The site on this NUDIX hydrolase from Aureimonas sets a mixed chemical problem. Apolar side chains on strands and a nearby helix form a greasy patch, but lysines, acidic residues and polar loop groups crowd its rim. A binder has to bury something apolar without leaving charges unpaired, and it has to do so from flexible loops. The starting point is a nanobody, a single antibody domain that reaches its target mainly through three loops, CDR1 to CDR3.

Target sequence: MPALKKHKDVKYQVASMPLRINADGHLQVLLVTSRETRRWVLPKGNLMKGKTPSRAAAIEALEEAGVTGKISKTPYDSFQYWKRGRKAFAFAVVEVFVLIVTGRRASWKEKKQRRQVWVTPTQASVMVLEPGLQSILYRLADDEDIEQVVRDHASKEQARTAIAAEGA

Starting nanobody sequence: QVQLQESGGGLVQAGGSLRLSCAVSGISVSRLAVYWYRQAPGKQRELVAIIDSRGYTDYADSAKGRFTISRDNTKNTVYLQMDNLKPEDTAVYYCNADYLFSSYWGQGTQVTVSS

In silico complex, binder last:
Amino acid sequence: MPALKKHKDVKYQVASMPLRINADGHLQVLLVTSRETRRWVLPKGNLMKGKTPSRAAAIEALEEAGVTGKISKTPYDSFQYWKRGRKAFAFAVVEVFVLIVTGRRASWKEKKQRRQVWVTPTQASVMVLEPGLQSILYRLADDEDIEQVVRDHASKEQARTAIAAEGA
Amino acid sequence: QVQLQESGGGLVQAGGSLRLSCAVSGISVSRLAVYWYRQAPGKQRELVAIIDSRGYTDYADSAKGRFTISRDNTKNTVYLQMDNLKPEDTAVYYCNADYLFSSYWGQGTQVTVSS
Repeated sequence: MPALKKHKDVKYQVASMPLRINADGHLQVLLVTSRETRRWVLPKGNLMKGKTPSRAAAIEALEEAGVTGKISKTPYDSFQYWKRGRKAFAFAVVEVFVLIVTGRRASWKEKKQRRQVWVTPTQASVMVLEPGLQSILYRLADDEDIEQVVRDHASKEQARTAIAAEGA
Repeated sequence: QVQLQESGGGLVQAGGSLRLSCAVSGISVSRLAVYWYRQAPGKQRELVAIIDSRGYTDYADSAKGRFTISRDNTKNTVYLQMDNLKPEDTAVYYCNADYLFSSYWGQGTQVTVSS
């Protein structure tokens, strides 16, 4: 291994990038504060036994931010950071999945532990500290394809809700 | 426009080997989760192997130890190496890929294993 440090201790994590279209028609991303350092981050956590990485990302969004919706099958991108552990830092790789938010709970596991904010991708890119995550959010700001996907799902959800109300 | 094209199928004797290819165009293969499925005549399509965007692989029980899925990012191609082939491996093999919320399919390639 041609590295100055060992890297066999890489931690693999998953994150949700929760997205919505606000009332003004602008794409927004949900950020939460980390519990220890109070930095703006995406909802994220470890892989879960018996669950796909995308499902694990959706669960973390619910537990950390109280949001639910449709999670992408594959990641949008990934980033790396040094994670502070109990004994030492660990190198972490985070796969970022798109969550199109369609719901929010009134109560969730970490509601009192984390602040949250909906911001544009451009605003988010200057709020987070990890360079790889800044880059992902900067690219998201100009991603017309993702914006259209989010709009299409919002339109489908509105139509589905209207049909269910009529049929009930 | 994402497209998948399978190749490498054919006729082979039992115990032989084949390597299937799934050439991807329109997107980097490293951004995909890629699956090999197969369908024998009169049977339901079944999953054979998976490689996700991280490079994690998994296999159906019928394929473990005999089949290997791999990815070449330079050629933008996913492979299925099939060793120790058996007559029951005879099927049309399909490449399938997921990207974000979308799923893409190839046209399939025939594999025939004679006894």

Residues are numbered sequentially along each chain. Every structure and every verdict below is computed by a structure prediction model; nothing has been measured at the bench.

In the starting pose, binder Phe101 (CDR3) lies on the greasy patch, against target Lys70, Ile71, Ser72, Val98, Ile100 and Val149. Its neighbor Leu100 packs on target Ser72 and Tyr76, and its backbone hydrogen-bonds to the backbone of Lys73 and to Thr74. Binder Asp98 pairs with target Lys73, and Arg54 (CDR2) with target Glu95. Binder Arg31 (CDR1) sits near target Arg139, a like charge.

The first variant is A33L, in CDR1, where the small Ala33 only grazes target Thr74. The variant is a better predicted binder, and the swap is carried forward. Leu33 still makes just a light contact with Thr74, while binder Ser53 gains a hydrogen bond to target Glu95. The larger apolar side chain may help indirectly, since its own contact hardly changes.

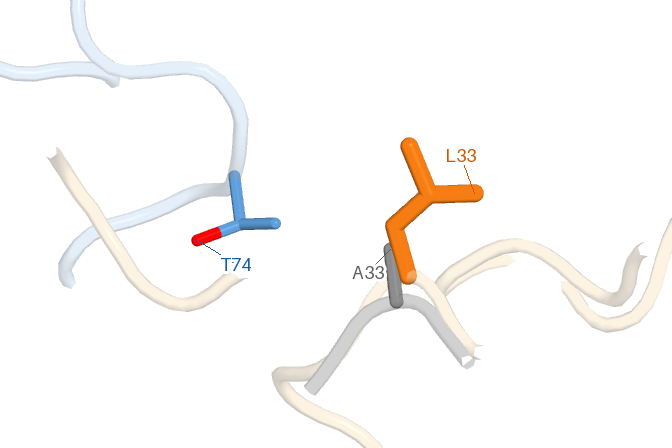
Close-up of A33L near target Thr74, with the old side chain in gray, the new one in orange and the target residue in blue. Each close-up shows one of several predicted models, with close polar atoms joined by dashes; a bond that most other predictions lack is treated as absent in the text.

R54V changes CDR2. In the working design, which now holds Leu33, Arg54 packs on target Pro53. With valine there, the variant is a much poorer predicted binder, and the working design stands. The model no longer settles on a placement it trusts, so there are no new contacts to read. A likely factor is the loss of positive charge close to acidic Glu95.

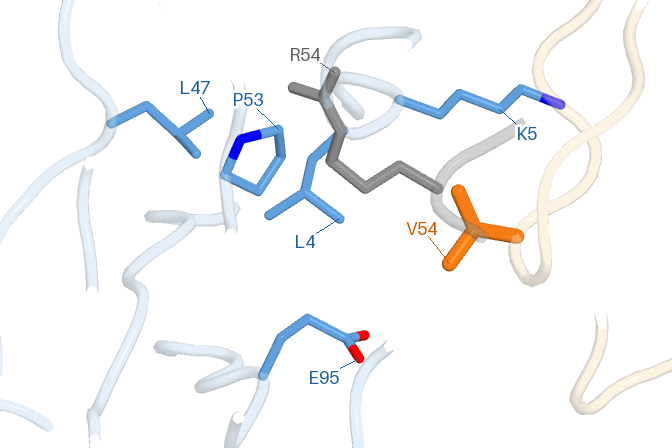
Close-up of R54V, with target Leu4, Lys5, Leu47, Pro53 and Glu95.

R54Q puts a polar but uncharged side chain at the same position, again in place of the arginine that packs on target Pro53. This is a poorer predicted binder and is not kept. Gln54 does hydrogen-bond to Glu95, but the pose shifts: binder Arg31 loses a salt bridge with target Asp77, and Ser53 loses both its packing on Pro75 and its hydrogen bond to Glu95. A neutral amide probably makes a weaker partner for an acid than arginine does.

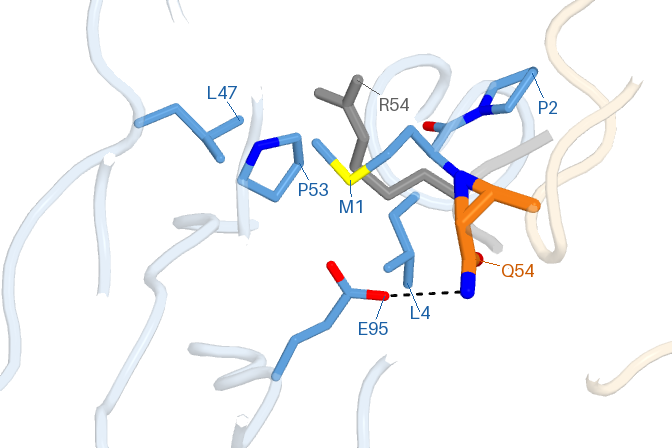
Close-up of R54Q, with target Met1, Pro2, Leu4, Leu47, Pro53 and Glu95.

L100I exchanges one apolar CDR3 side chain for another of equal size. Leu100 packs on target Ser72 and Tyr76 and hydrogen-bonds through its backbone to Lys73 and Thr74. The result is a much poorer predicted binder, so leucine stays. No trustworthy pose emerges. Isoleucine is just as greasy but branches next to the backbone, so side-chain shape is a more plausible cause than polarity.

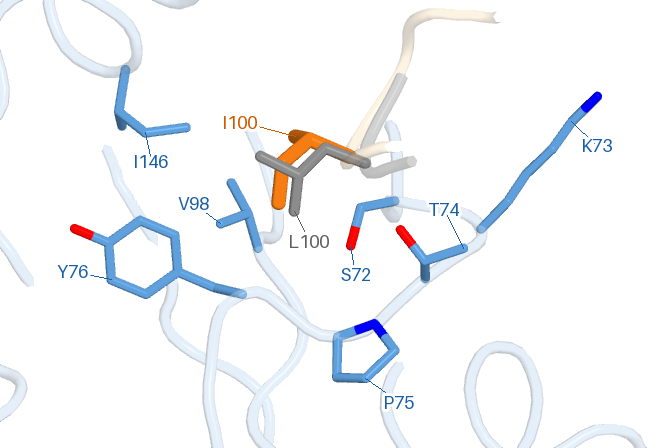
Close-up of L100I, with target Ser72, Lys73, Thr74, Pro75, Tyr76, Val98 and Ile146.

Y99S trims the neighboring CDR3 tyrosine, which makes only light contact with target Thr74 and Pro75. Despite that modest footprint, the variant is a much poorer predicted binder and is dropped. The binder has no reliable placement here either. Losing a large aromatic ring may disturb the loop, though the contacts alone do not explain so large an effect.

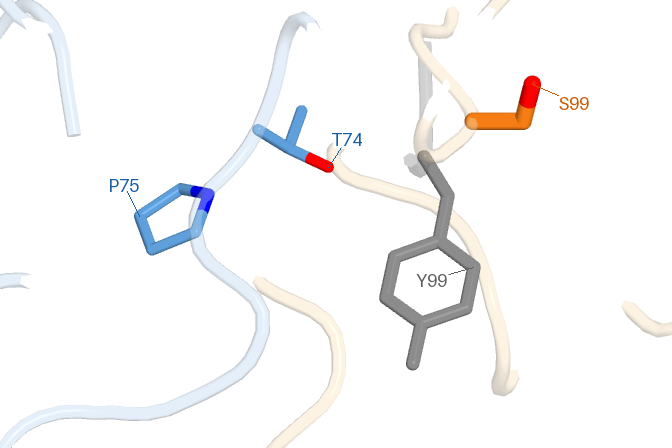
Close-up of Y99S, with target Thr74 and Pro75.

L32V shortens a CDR1 side chain that brushes target Thr74. It is a poorer predicted binder, and Leu32 is retained. Val32 touches Thr74 just as lightly, so the contacts give little explanation; the smaller apolar volume is one possibility.

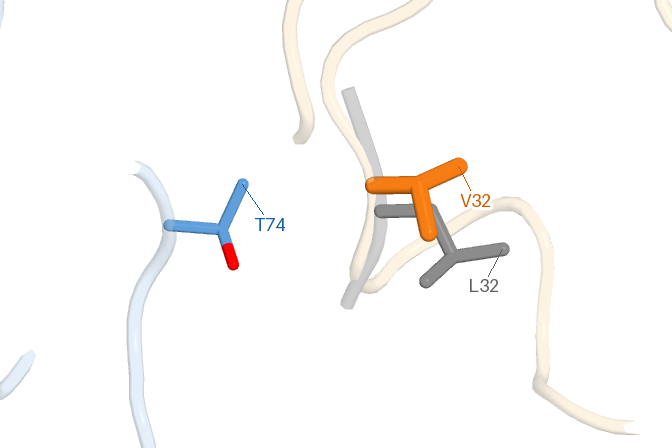
Close-up of L32V, with target Thr74.

Y56S replaces a CDR2 tyrosine that has no steady contact with the target. Even so, the variant is a much poorer predicted binder, and the tyrosine remains. The predicted pose is no longer dependable. With no contact to lose, the interface offers no explanation; an indirect role for the aromatic ring within the nanobody is conceivable.

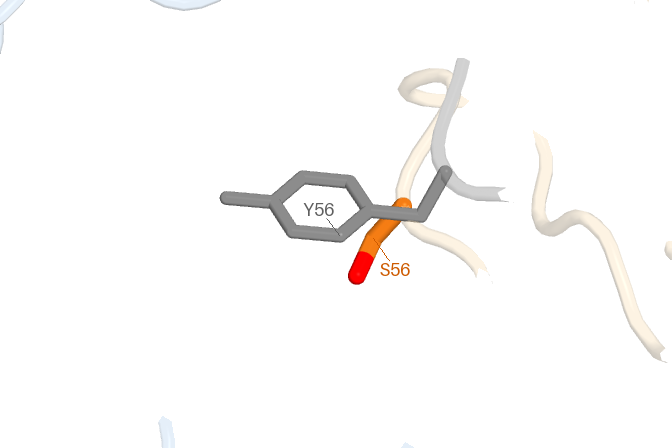
Close-up of Y56S, with no target residue near enough to be drawn.

R31G removes a charged CDR1 side chain. In the working design Arg31 hydrogen-bonds to the backbone of target Tyr76 and forms a salt bridge with Asp77, while lying near the like-charged Arg139. The variant is a poorer predicted binder and is set aside. Gly31 merely skims Thr74 and Pro75. Relief from Arg139 apparently does not make up for the lost polar contacts.

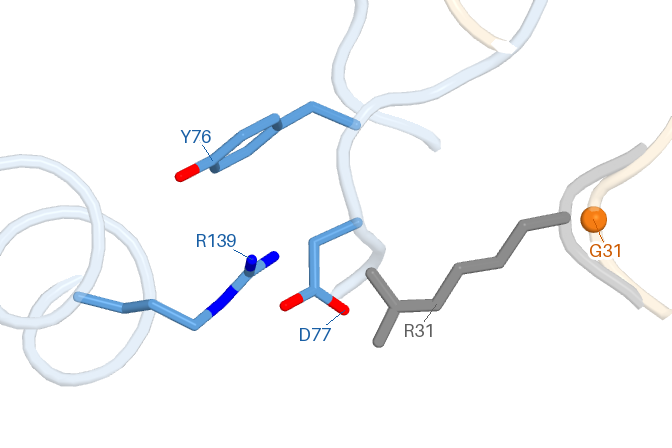
Close-up of R31G, with target Tyr76, Asp77 and Arg139.

R54L returns to CDR2 with an apolar side chain longer than valine, replacing the arginine that packs on target Pro53. It too is a poorer predicted binder, and Arg54 is kept. Leu54 now lies against Glu95 in a shifted pose, in which Arg31 loses its salt bridge with Asp77 and Ser53 its contacts with Pro75 and Glu95. An apolar side chain cannot answer the acid's charge, which may account for part of the loss.

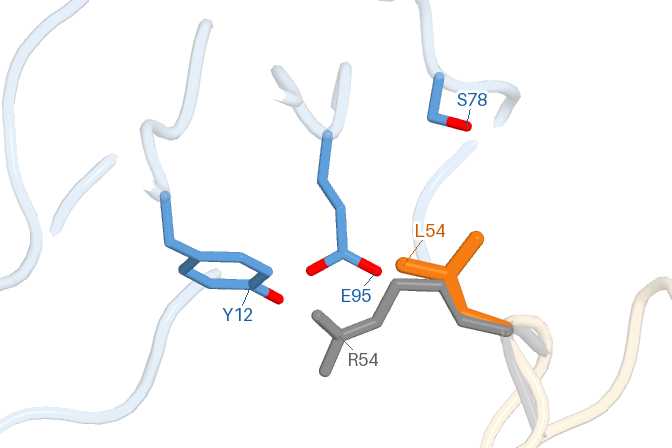
Close-up of R54L, the old binder laid onto the new pose, with target Tyr12, Ser78 and Glu95.

F101N places a polar amide where Phe101 covers target Lys70, Ile71, Ser72, Val98, Ile100 and Val149. The variant is a much poorer predicted binder and goes no further. Confidence in the pose is lost. Asparagine is smaller and polar, a poor match for a largely apolar surface.

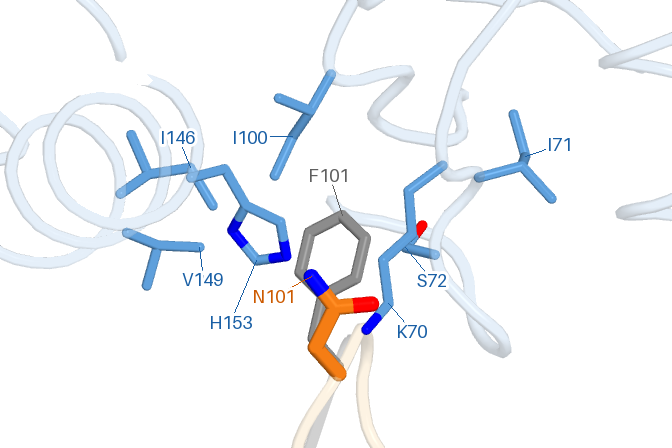
Close-up of F101N, laid onto the earlier design's pose, with target Lys70, Ile71, Ser72, Ile100, Ile146, Val149 and His153.

Y99M tests a sizeable but non-aromatic side chain at the CDR3 position that lightly meets target Thr74 and Pro75. This is a much poorer predicted binder, and Tyr99 stays. Again the model finds no convincing pose. Because methionine is far bulkier than serine, bulk alone seems insufficient here; the aromatic ring or its hydroxyl may matter.

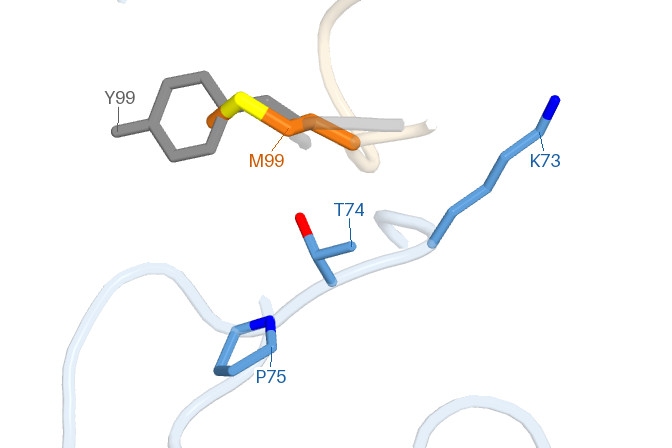
Close-up of Y99M, laid onto the earlier design's pose, with target Lys73, Thr74 and Pro75.

L100V tries a smaller side chain in place of Leu100, with its packing on target Ser72 and Tyr76 and its backbone bonds to Lys73 and Thr74. The variant is a poorer predicted binder, and leucine holds its place. Val100 packs on Ser72, Tyr76 and Val98 and keeps the backbone bond to Thr74, but the one with Lys73 is gone, as is the packing of binder Asp98 on Lys73. Tyr99 gains contacts with Tyr76. Like isoleucine, valine branches beside the backbone, which may suit this stretch less well.

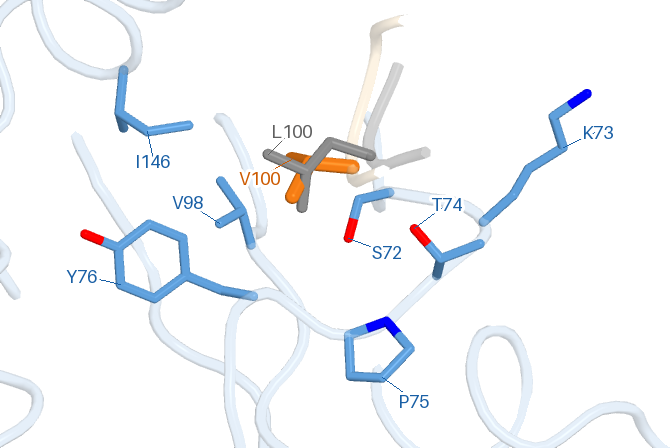
Close-up of L100V, with target Ser72, Lys73, Thr74, Pro75, Tyr76, Val98 and Ile146.

S53T adds one methyl group in CDR2, where Ser53 packs on target Pro75 and hydrogen-bonds to Glu95. The variant is a better predicted binder, and Thr53 joins Leu33 in the working design. Thr53 keeps both contacts and also packs on Thr74, although Arg31 loses its salt bridge with Asp77. The extra methyl probably adds apolar contact while the hydroxyl is preserved.

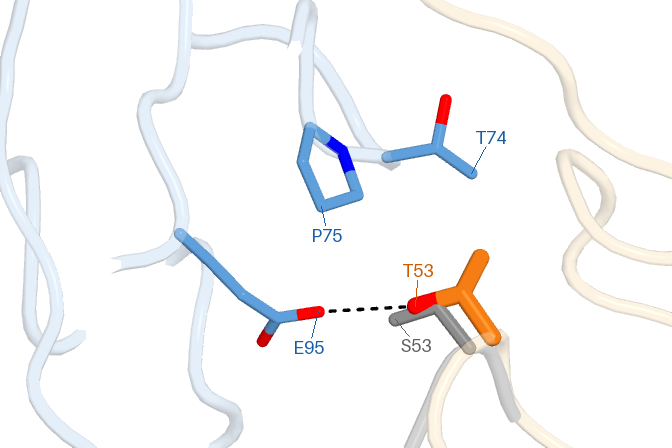
Close-up of S53T, with target Thr74, Pro75 and Glu95.

Y99S is now repeated in the updated design, where Tyr99 lightly touches target Thr74. It is once more a much poorer predicted binder, and the tyrosine is kept. This time a pose can be read: the backbone of Ser99 hydrogen-bonds to Thr74, but Thr53 loses its bond to Glu95 and Phe101 its packing on Ile71. The missing aromatic bulk may be felt through these neighbors.

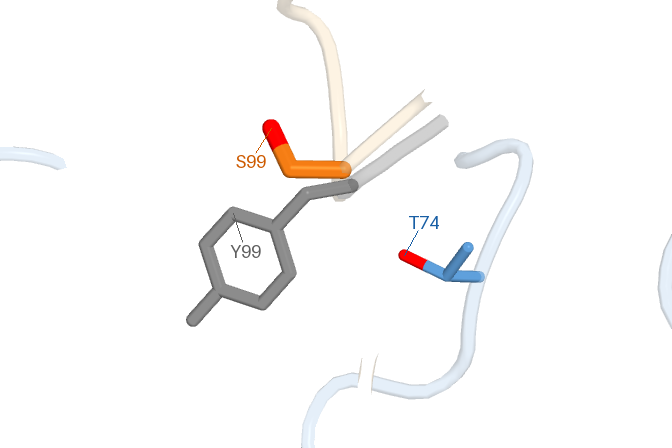
Close-up of Y99S in the updated design, with target Thr74.

F101N is likewise repeated, against the same broad contact of Phe101 with Lys70, Ile71, Ser72, Val98, Ile100 and Val149. The variant is a much poorer predicted binder here as well, and Phe101 remains. No pose can be trusted, which again fits a polar group facing an apolar patch.

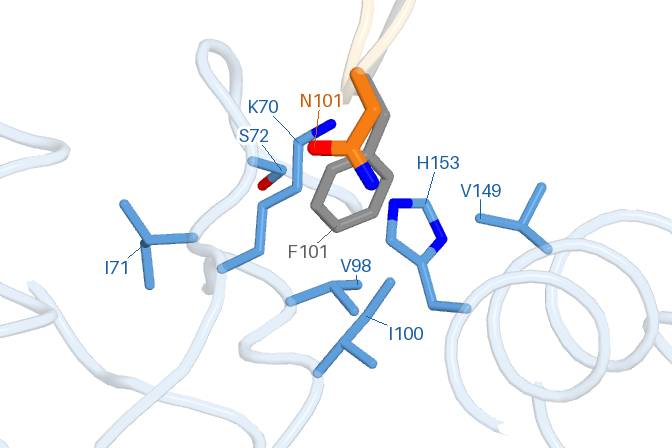
Close-up of F101N in the updated design, laid onto the earlier design's pose, with target Lys70, Ile71, Ser72, Val98, Ile100, Val149 and His153.

R54N gives CDR2 a short amide. Arg54 now packs on target Tyr12 and Glu95. The variant is a poorer predicted binder, and the arginine stays. Asn54 packs on Leu4 and hydrogen-bonds to Glu95, while Thr53 gives up its own bond to that acid. As with glutamine, a hydrogen bond without positive charge seems an incomplete substitute.

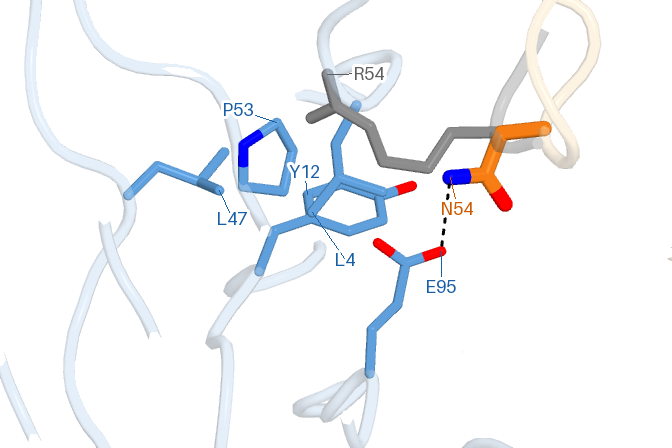
Close-up of R54N, with target Leu4, Tyr12, Leu47, Pro53 and Glu95.

T53M swaps the threonine that packs on target Thr74 and Pro75 and hydrogen-bonds to Glu95 for a longer, apolar side chain. The variant is a much poorer predicted binder, and Thr53 is retained. Met53 still packs on Thr74 and Pro75, but the bond to Glu95 disappears, consistent with the loss of the hydroxyl.

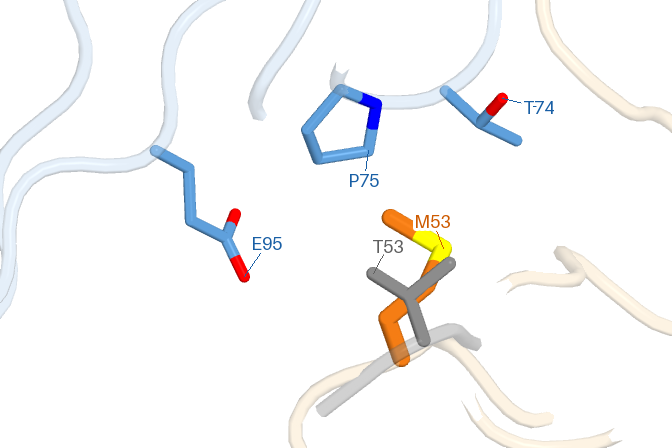
Close-up of T53M, with target Thr74, Pro75 and Glu95.

The best design overall is therefore the starting nanobody with A33L/S53T, a much better predicted binder than the start, though the model is only moderately confident in its interface.

Final nanobody sequence: QVQLQESGGGLVQAGGSLRLSCAVSGISVSRLLVYWYRQAPGKQRELVAIIDTRGYTDYADSAKGRFTISRDNTKNTVYLQMDNLKPEDTAVYYCNADYLFSSYWGQGTQVTVSS

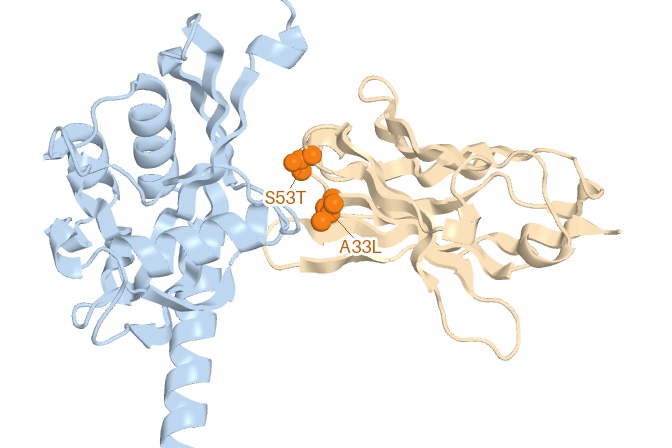
The whole final complex, with the target in pale blue, the binder in pale orange and the side chains that differ from the start as orange spheres.

For this target, the predictions favor a CDR3 that carries the apolar core of the interface. Position 101 wants a large aromatic such as phenylalanine over Ile71, Val98, Ile100 and Val149; the polar asparagine fails there in both backgrounds. Position 100 favors leucine over isoleucine and valine, so greasiness alone is not enough. Tyrosine is favored at 99, where neither serine nor methionine replaces it, and at 56, where only serine is tried; their sparse contacts leave the reason open.

Around that core, the predictions favor side chains that answer Glu95. Position 54 wants arginine: neutral polar and apolar replacements all rank lower, even when they reach the acid. Position 53 wants a small side chain with a hydroxyl, threonine ahead of serine, and not methionine. In CDR1, leucine is preferred at 33 and 32, though light contacts explain little. Arginine is preferred to glycine at 31, yet its salt bridge with Asp77 is not essential, since S53T improves the prediction without it. Asp98 faces Lys73 with a fitting opposite charge, but no swap tests it. What to avoid is polarity over the greasy patch, loss of positive charge beside Glu95, and the assumption that a residue with few contacts can be changed freely.